# Fitting a nanobody to a LytR/AlgR response regulator

The starting design is a 114-residue nanobody whose binding loops, CDR1 to CDR3, lie across the β-strands of its target, a DNA-binding LytR/AlgR family response regulator from Bacteroidota.

Target sequence: MPEQELRQENQTAVTISDSMDLSFLYFRYDRKMVKVMLNDIQYIESLKDYVRINTTKGPVITKYAITSLEAVLPSLSFIRVHRSYLVSLDKIDSYTQDEISIANIIMPIGKMYRMQVLGILTQSNS

Starting nanobody: QVQLQESGGGLVQAGGSLRLSCAASGSISDAPLVGWYRQAPGKQREFVAISIEGDKYYAGSVKGRFTISRDNAKNTVYLQMNSLEPEDTAVYYCNVQKLFANYWGQGTQVTVSA

Predicted starting complex, target first:
């Protein structure tokens, strides 16, 4: 069962794929499930009990905890940089010790996340 | 494409009330997030009130004084502002987010005199 739907009670997202280029999740939106390709995700922002998934096609708003989404997404491709932000590593345009830029959007690196995040970014992922 | 136009701003005395309206040029019934933000001169735009799938959230500074609502049949979002204070003076912006779409209005000035 290479592309198996993972069913969990009270979850709004389902992951189906074993390839990063074809990897996707389904998110609940307006009583339907909307496919989001992982390669389209730029960053994810926490909005109280919801997340805004910022994709190259535009945003998707869905009821989901950012900590739960962090756990579902591939950890080699996505990193938590702030209590409110989860970013796609291959979409980062630039960074400083305090900030990350993706698609002309600047977001902070949280103080508690800085050591881990900068450690990963300075390794050049090679 | 949805265009948003705010109205209902103006000059009001402290303690007074205003109701802001945000008229959308198209349907907002499929928009899970509607909201109001504000920007005072020299400050960054800040969150005031949002409704996400009917759940309402307010900035601490306005909680209990402001109420967000929407009328999907009229494609309109409202902000009822009561007990206004000079610190509420700002340009107020309407925001609507739909699947793969994020719309902003042009803003309406609210000025609260002491």
């Amino acid at each position: 069962m290479p592309e198996q739907e993972l069913r969990q009670e009270n979850q709004t997202a389902v992951t189906i794929s074993d390839s990063m280029d074809l990897s996707f999740l389904y998110f609940r939106y307006d009583r339907k499930m909307v496919k989001v390709m992982l390669n389209d995700i730029q960053y994810i922002e926490s909005l109280k009990d919801y997340v805004r998934i910022n994709t190259t096609k535009g945003p998707v708003i869905t009821k989901y905890a950012i900590t739960s989404l962090e756990a579902v997404l591939p950890s080699l491709s996505f990193i938590r940089v702030h209590r409110s932000y989860l970013v796609s590593l291959d979409k980062i345009d630039s960074y400083t010790q305090d900030e990350i830029s993706i698609a002309n959007i600047i977001m902070p690196i949280g103080k508690m996340y800085r050591m881990q995040v900068l450690g990963i970014l300075t390794q050049s992922n090679s | 494409q949805v265009q948003l136009q705010e109205s209902g701003g103006g000059l009001v005395q402290a303690g007074g009330s205003l109701r802001l309206s945000c008229a959308a040029s198209g349907s907002i019934s499929d928009a899970p997030l509607v909201g109001w933000y504000r920007q005072a001169p020299g400050k960054q735009r800040e969150f005031v009130a949002i409704s996400i799938e009917g759940d309402k959230y307010y900035a601490g500074s306005v909680k209990g004084r402001f109420t967000i609502s929407r009328d999907n049949a009229k494609n309109t979002v409202y902000l009822q502002m009561n007990s206004l204070e000079p610190e509420d003076t700002a340009v107020y912006y309407c925001n609507v987010q739909k699947l793969f779409a994020n719309y902003w209005g042009q803003g309406t000035q609210v000025t609260v005199s002491a």

Every structure and outcome here is a computed prediction, not a measurement. Residues are numbered sequentially along each chain, not by an antibody scheme.

In CDR1, Pro32 and Leu33 rest on target Ile61, and Asp30 makes a backbone hydrogen bond to target Tyr29. CDR2 covers target Leu47, Lys48 and Tyr50. CDR3 runs alongside target residues 57 to 61 and reaches target Tyr29 and Val34.

Each mutant is built from, and compared with, the best design so far, called the parent.

## CDR3 and CDR2 along the target's strands

If valine in place of Ile52 and lysine in place of Phe100 are engineered into the binder, the target is predicted to find it a looser partner. The parent's Ile52 touches target Leu47 and Tyr50, while Phe100 lies against target Val34, Lys57, Gly58 and Val60. Both swaps shed hydrophobic surface, but the mutant cannot be placed reliably, so its contacts are unknown.

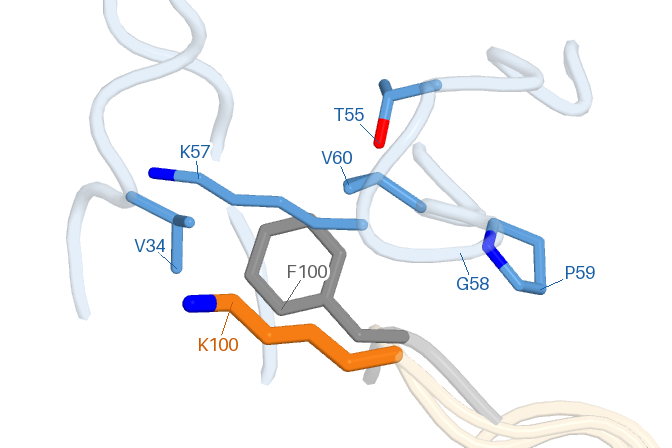
Lysine in place of Phe100, overlaid on the parent's pose near target Val34 and Val60, with the old side chain gray, the new one orange and target residues blue. Each close-up shows one of several predicted models, with close polar atoms joined by dashes; the discussion ignores those that don't recur across predictions.

Alanine in place of Phe100, alone: a probable impairment in the model. No dependable pose emerges, and a methyl group presumably cannot fill the space the ring leaves.

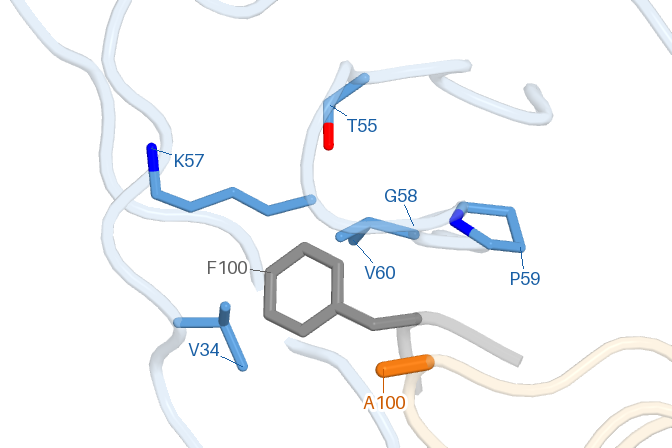
Alanine in place of Phe100, near target Val34 and Val60.

The mutant with alanine in place of Phe100 and serine in place of Ala101 is modelled as a compromised binder. Ala101 only grazes target Pro59, and serine there does not restore a settled pose.

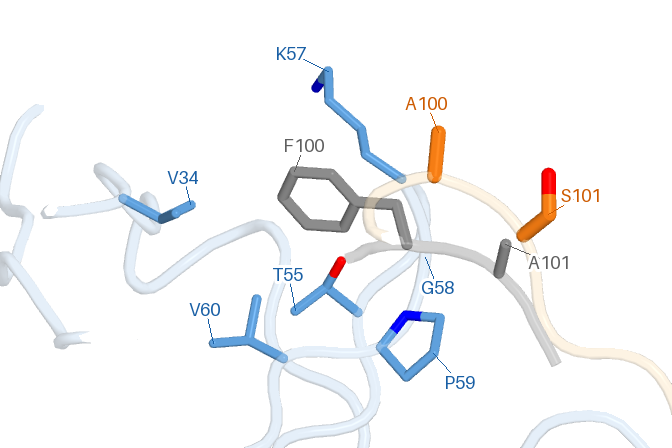
Alanine in place of Phe100 and serine in place of Ala101, near target Pro59 and Val60.

Serine in place of Asp55 with proline in place of Ala101 is a mutant to drop, predicted to bind worse. Its placement is uncertain. Serine may be too short for Asp55's hydrogen bond to target Tyr50, or proline may distort CDR3.

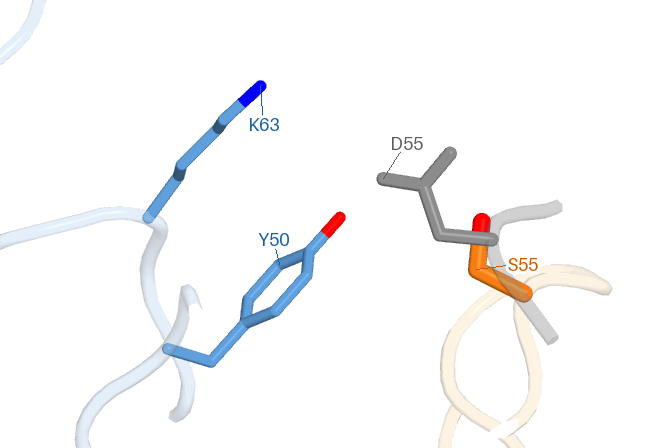
Serine in place of Asp55, near target Tyr50 and Lys63.

With tyrosine in place of Gln97, predicted binding is weaker. The glutamine rests on target Ile61, where a bulky ring may not fit, though there is no trustworthy pose to check.

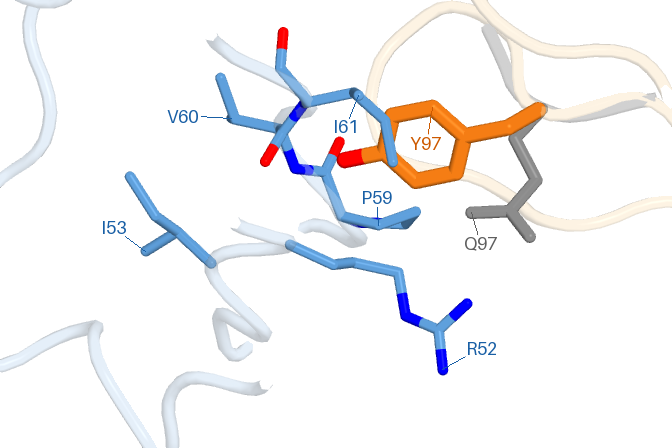
Tyrosine in place of Gln97, overlaid on the parent's pose near target Arg52 and Ile61.

With serine in place of Asp55 and leucine in place of Phe100, the binder is expected to lose affinity. The swaps alter both the hydrogen-bond partner of target Tyr50 and the cover over target Val34 and Val60. The pose is unresolved, and either could be responsible.

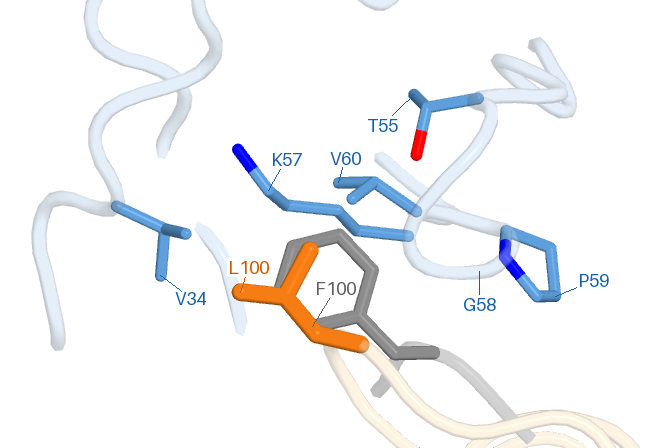
Leucine in place of Phe100, near target Val34 and Val60.

If the binder carries leucine in place of Asp55 and isoleucine in place of Phe100, the model makes it a looser partner, again without a clear pose. Leucine's side chain cannot hydrogen-bond to target Tyr50, and branched isoleucine may imitate a flat ring poorly.

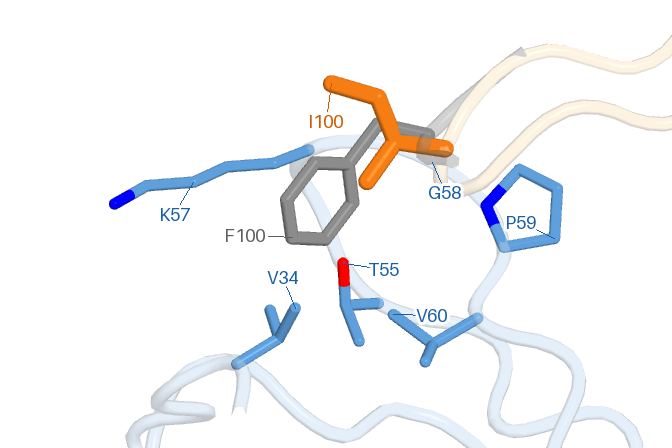
Isoleucine in place of Phe100, overlaid on the parent's pose near target Val34 and Val60.

Aspartate in place of Glu53 with asparagine in place of Ala101: a predicted impairment. Glu53 leans on target Tyr50, which a shorter acid might miss. Without a reliable pose, the asparagine near target Pro59 is also a suspect.

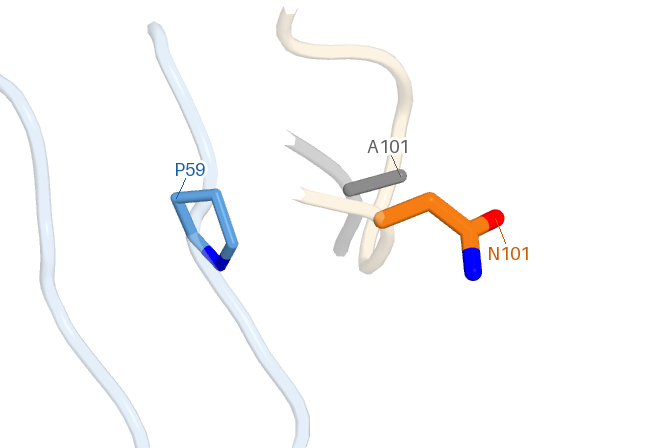
Asparagine in place of Ala101, near target Pro59.

The mutant with glycine in place of Asp55 and tyrosine in place of Phe100 behaves in the model as a poorer binder. Glycine removes the side chain bonded to target Tyr50, and tyrosine adds a hydroxyl that needs a partner. Its pose is too uncertain to separate these effects, and the starting design remains the parent.

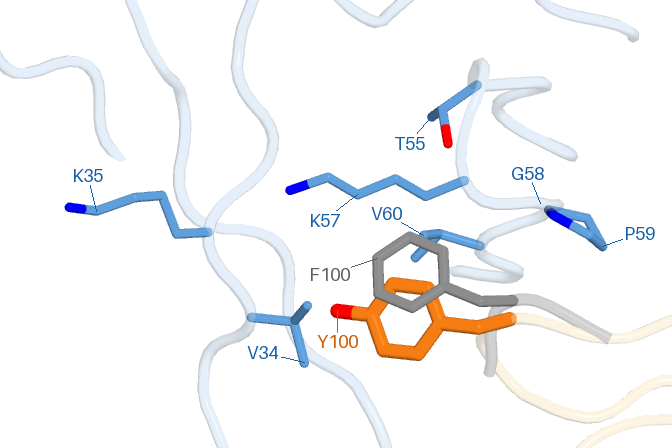
Tyrosine in place of Phe100, overlaid on the parent's pose near target Val34, Lys35 and Val60.

## Around target Tyr29, Tyr50 and Ile61

Alanine in place of Pro32 is a keeper, predicted to bind better, and gives the new parent. Alanine preserves the packing against target Tyr29 and Ile61 and adds a backbone hydrogen bond to that tyrosine. Proline lacks an amide hydrogen and constrains the backbone, so removing it may let CDR1 settle more comfortably.

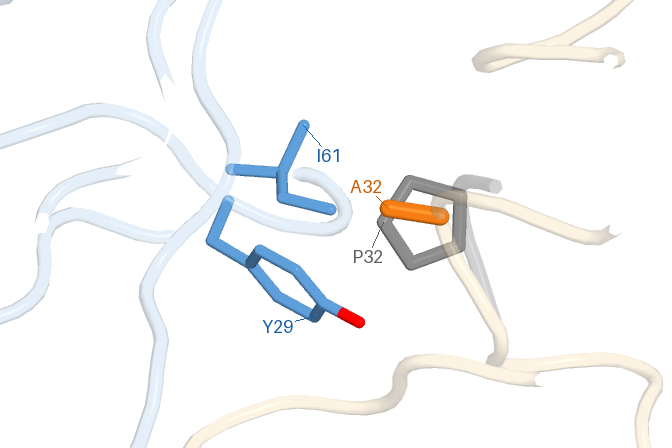
Alanine in place of Pro32, near target Tyr29 and Ile61.

With phenylalanine in place of Ile52, computed binding is much weaker. No convincing pose remains, which suggests that the site beside target Leu47 and Tyr50 suits isoleucine's shape better than a large ring.

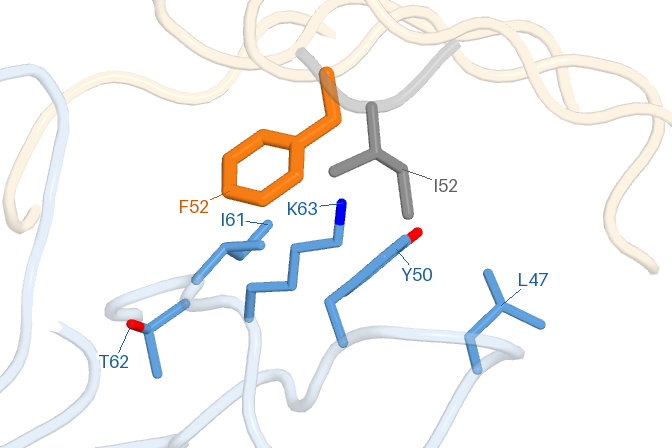
Phenylalanine in place of Ile52, near target Leu47, Tyr50 and Ile61.

## CDR3 from base to tip

With threonine in place of Gln97 and arginine in place of Phe100, the binder shows a large gain in predicted affinity, and both swaps carry forward. Thr97 keeps the contact with target Ile61, adds target Pro59 and hydrogen-bonds to target Arg52. Arg100 still lies along target Lys57, Gly58 and Val60, and trades target Val34 for Tyr29. It also hydrogen-bonds to target Thr55 and the backbone of target Gly58 and Pro59.

Arginine's long stem and polar tip plausibly suit this mixed surface, but neither swap is tested alone. Elsewhere, framework Tyr37 gains hydrogen bonds to target Glu45 and Arg52, and framework Gln44 meets target Pro108. CDR1 gives up its backbone bonds to target Tyr29, and its Ala32 leaves target Ile61.

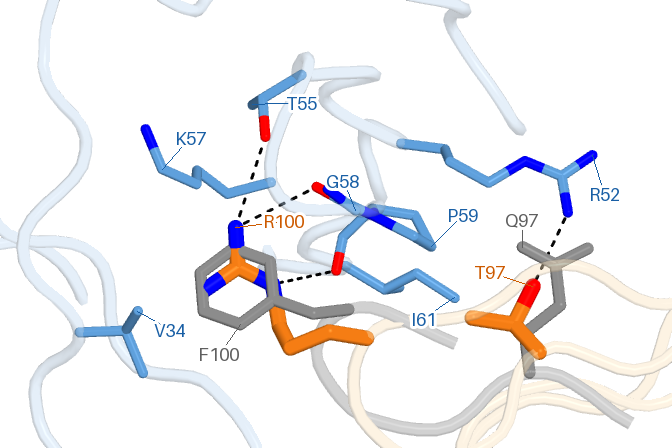
Threonine in place of Gln97 and arginine in place of Phe100, near target Arg52, Thr55 and Pro59.

If glycine in place of Tyr58 and tryptophan in place of Leu99 are added, the target is predicted to find the binder a tighter partner, making this mutant the parent. Trp99 retains leucine's backbone hydrogen bond to target Tyr29 and spreads over target Tyr29, Asp30, Lys32 and Val34, although binder Asn102 loses a bond to target Asn54. Position 58 hardly reaches target Lys48 either way. The broad indole is thus the likelier cause, but glycine may contribute.

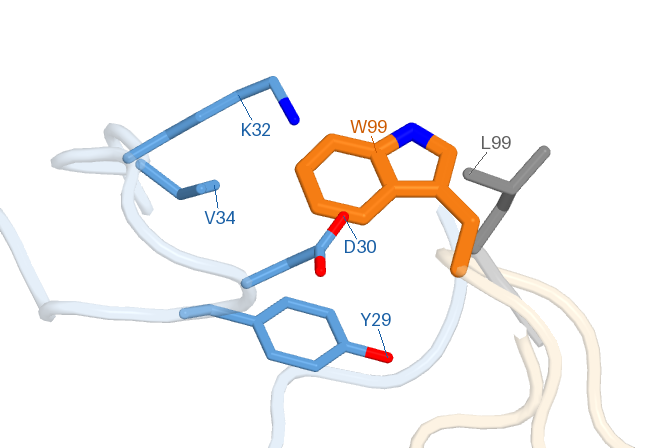
Tryptophan in place of Leu99, near target Tyr29, Asp30, Lys32 and Val34.

## The centre of the sheet: target Arg52 and Ile61

Glutamate in place of Thr97 with aspartate in place of Asn102: a probable impairment in modelled binding. Glu97 hydrogen-bonds to target Tyr29 instead of Arg52, while Asp102 turns a hydrogen bond with that arginine into a salt bridge. Binder Arg100 loses its bond to the backbone of target Pro59 and gains one to target Tyr29. The new contacts apparently do not repay the lost ones.

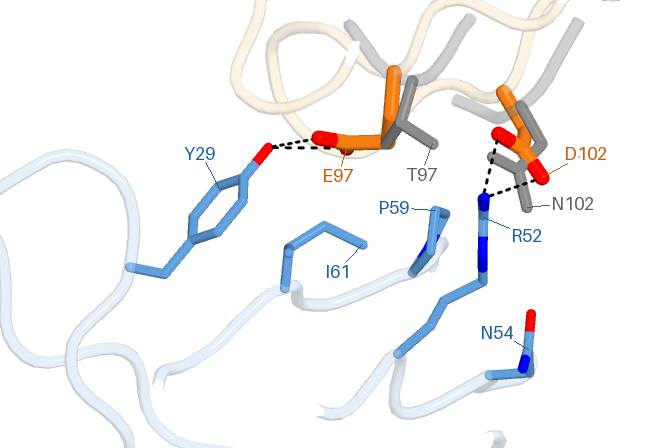
Glutamate in place of Thr97 and aspartate in place of Asn102, near target Tyr29 and Arg52.

The mutant with proline in place of Ala32 is modelled as a severely compromised binder. Both residues touch target Tyr29, and the losses lie farther away: binder Phe47, Asp55 and Tyr57 lose contacts with target Leu47, Tyr50 and Asp49, respectively. Alanine's backbone bond is already absent in this parent, so its advantage may lie in how the whole binder sits.

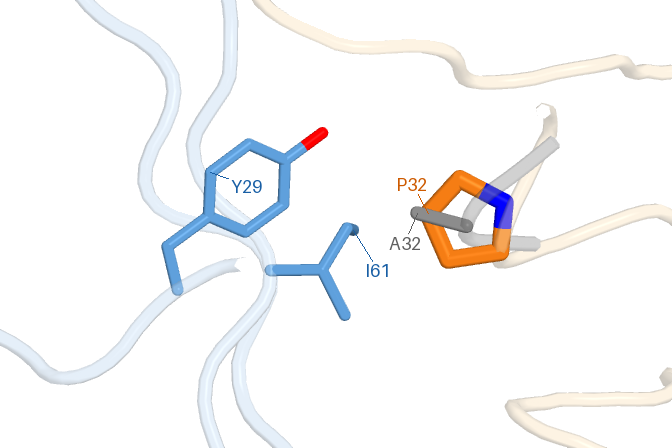
Proline in place of Ala32, near target Tyr29 and Ile61.

Glutamine in place of Leu33 with leucine in place of Asn95 is one to discard, predicted to bind far worse. Gln33 stays on target Ile61 and gains a hydrogen bond to target Arg52, but Leu95 loses asparagine's bond to that arginine. The binder shifts, and its Tyr37 and Gln44 lose their bonds to target Glu45 and Glu99, which may explain the size of the loss.

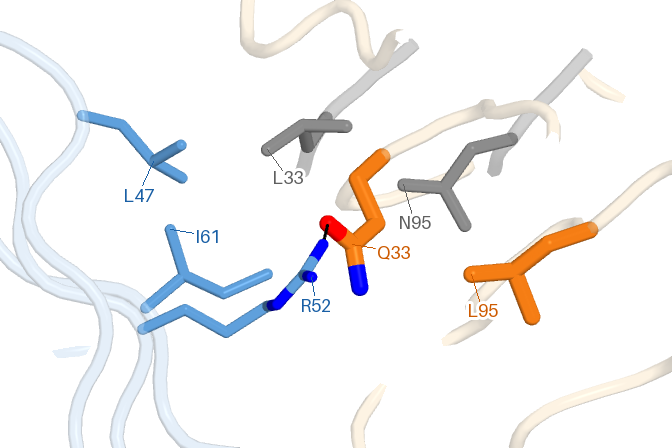
Glutamine in place of Leu33 and leucine in place of Asn95, near target Leu47, Arg52 and Ile61.

With isoleucine in place of Leu33 and aspartate in place of Asn102, predicted binding is much weaker. Ile33 still meets target Ile61, and Asp102 again forms a salt bridge with target Arg52. However, binder Thr97 loses its bond to that arginine, and binder Ile52 leaves target Ile61. Either altered branching or added charge could upset this cluster.

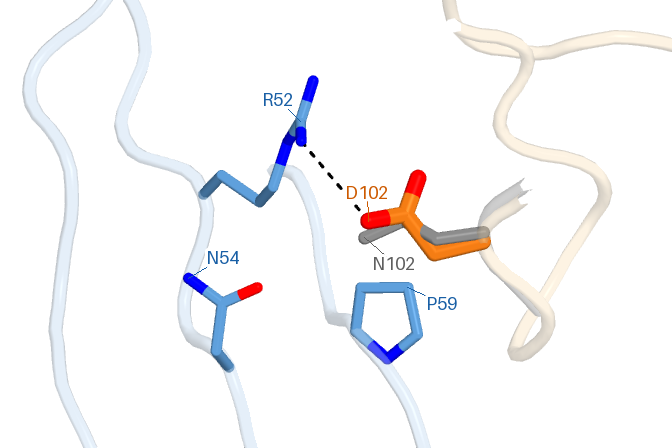
Aspartate in place of Asn102, near target Arg52, Asn54 and Pro59.

## The flank of CDR2

With threonine in place of Lys56, the binder is expected to roughly match the parent's affinity, and the swap is not kept. Neither side chain makes lasting contact with the target.

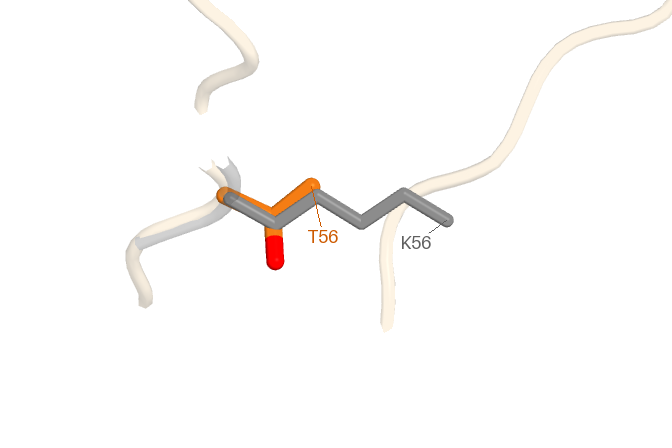
Threonine in place of Lys56, with no target residue near enough to draw.

If glutamine in place of Tyr57 and methionine in place of Ala101 are introduced, the target is predicted to find an essentially unchanged partner, so the parent stays. Like tyrosine, Gln57 lies against target Lys48, Asp49 and Tyr50 and hydrogen-bonds to that aspartate, now through the target's backbone. Met101 only brushes target Pro59. Binder Asp55 gains packing on target Tyr50, perhaps offset by binder Glu53 approaching the like-charged target Asp30.

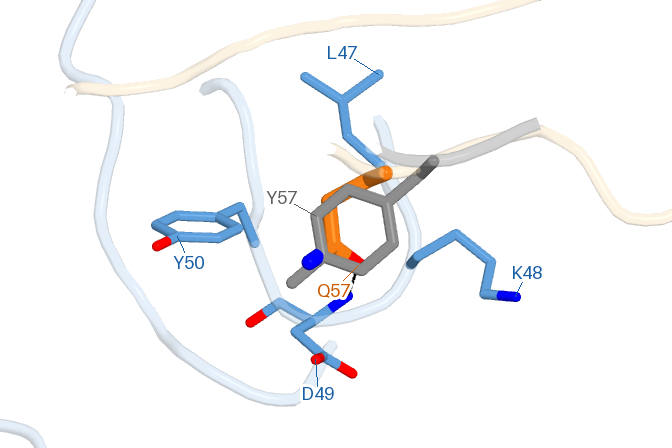
Glutamine in place of Tyr57, near target Lys48, Asp49 and Tyr50.

## The whole interface

The best design carries alanine in place of Pro32, glycine in place of Tyr58, threonine in place of Gln97, tryptophan in place of Leu99 and arginine in place of Phe100. It is confidently placed and predicted to bind far better than the start.

Final nanobody: QVQLQESGGGLVQAGGSLRLSCAASGSISDAALVGWYRQAPGKQREFVAISIEGDKYGAGSVKGRFTISRDNAKNTVYLQMNSLEPEDTAVYYCNVTKWRANYWGQGTQVTVSA

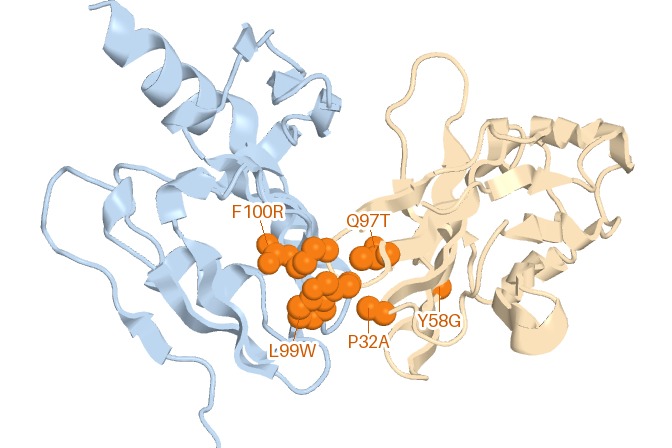
The final complex, with the target pale blue, the binder pale orange and side chains that differ from the start as orange spheres.

The predictions favor neutral hydrogen-bonding side chains around target Arg52, supplied by binder Tyr37, Asn95, Thr97 and Asn102. They favor a broad aromatic at binder position 99, over target Tyr29 and Val34, and arginine at 100, paired with Thr97, to reach target Thr55 and the nearby backbone. Binder Leu33, Phe47, Ile50 and Ile52 provide hydrophobic cover for target Leu47 and Ile61, while binder Asp55 and Gln44 bond to target Tyr50 and Glu99. Binder positions 56, 57 and 101 appear to allow some variety in the final design.

The same predictions argue against proline at 32, an aromatic ring at 52 or 97, and alanine at 100. Replacing Leu33, Asp55 or Asn95, or putting an acid at 97 or 102, also fares poorly, although each is tested only alongside another swap.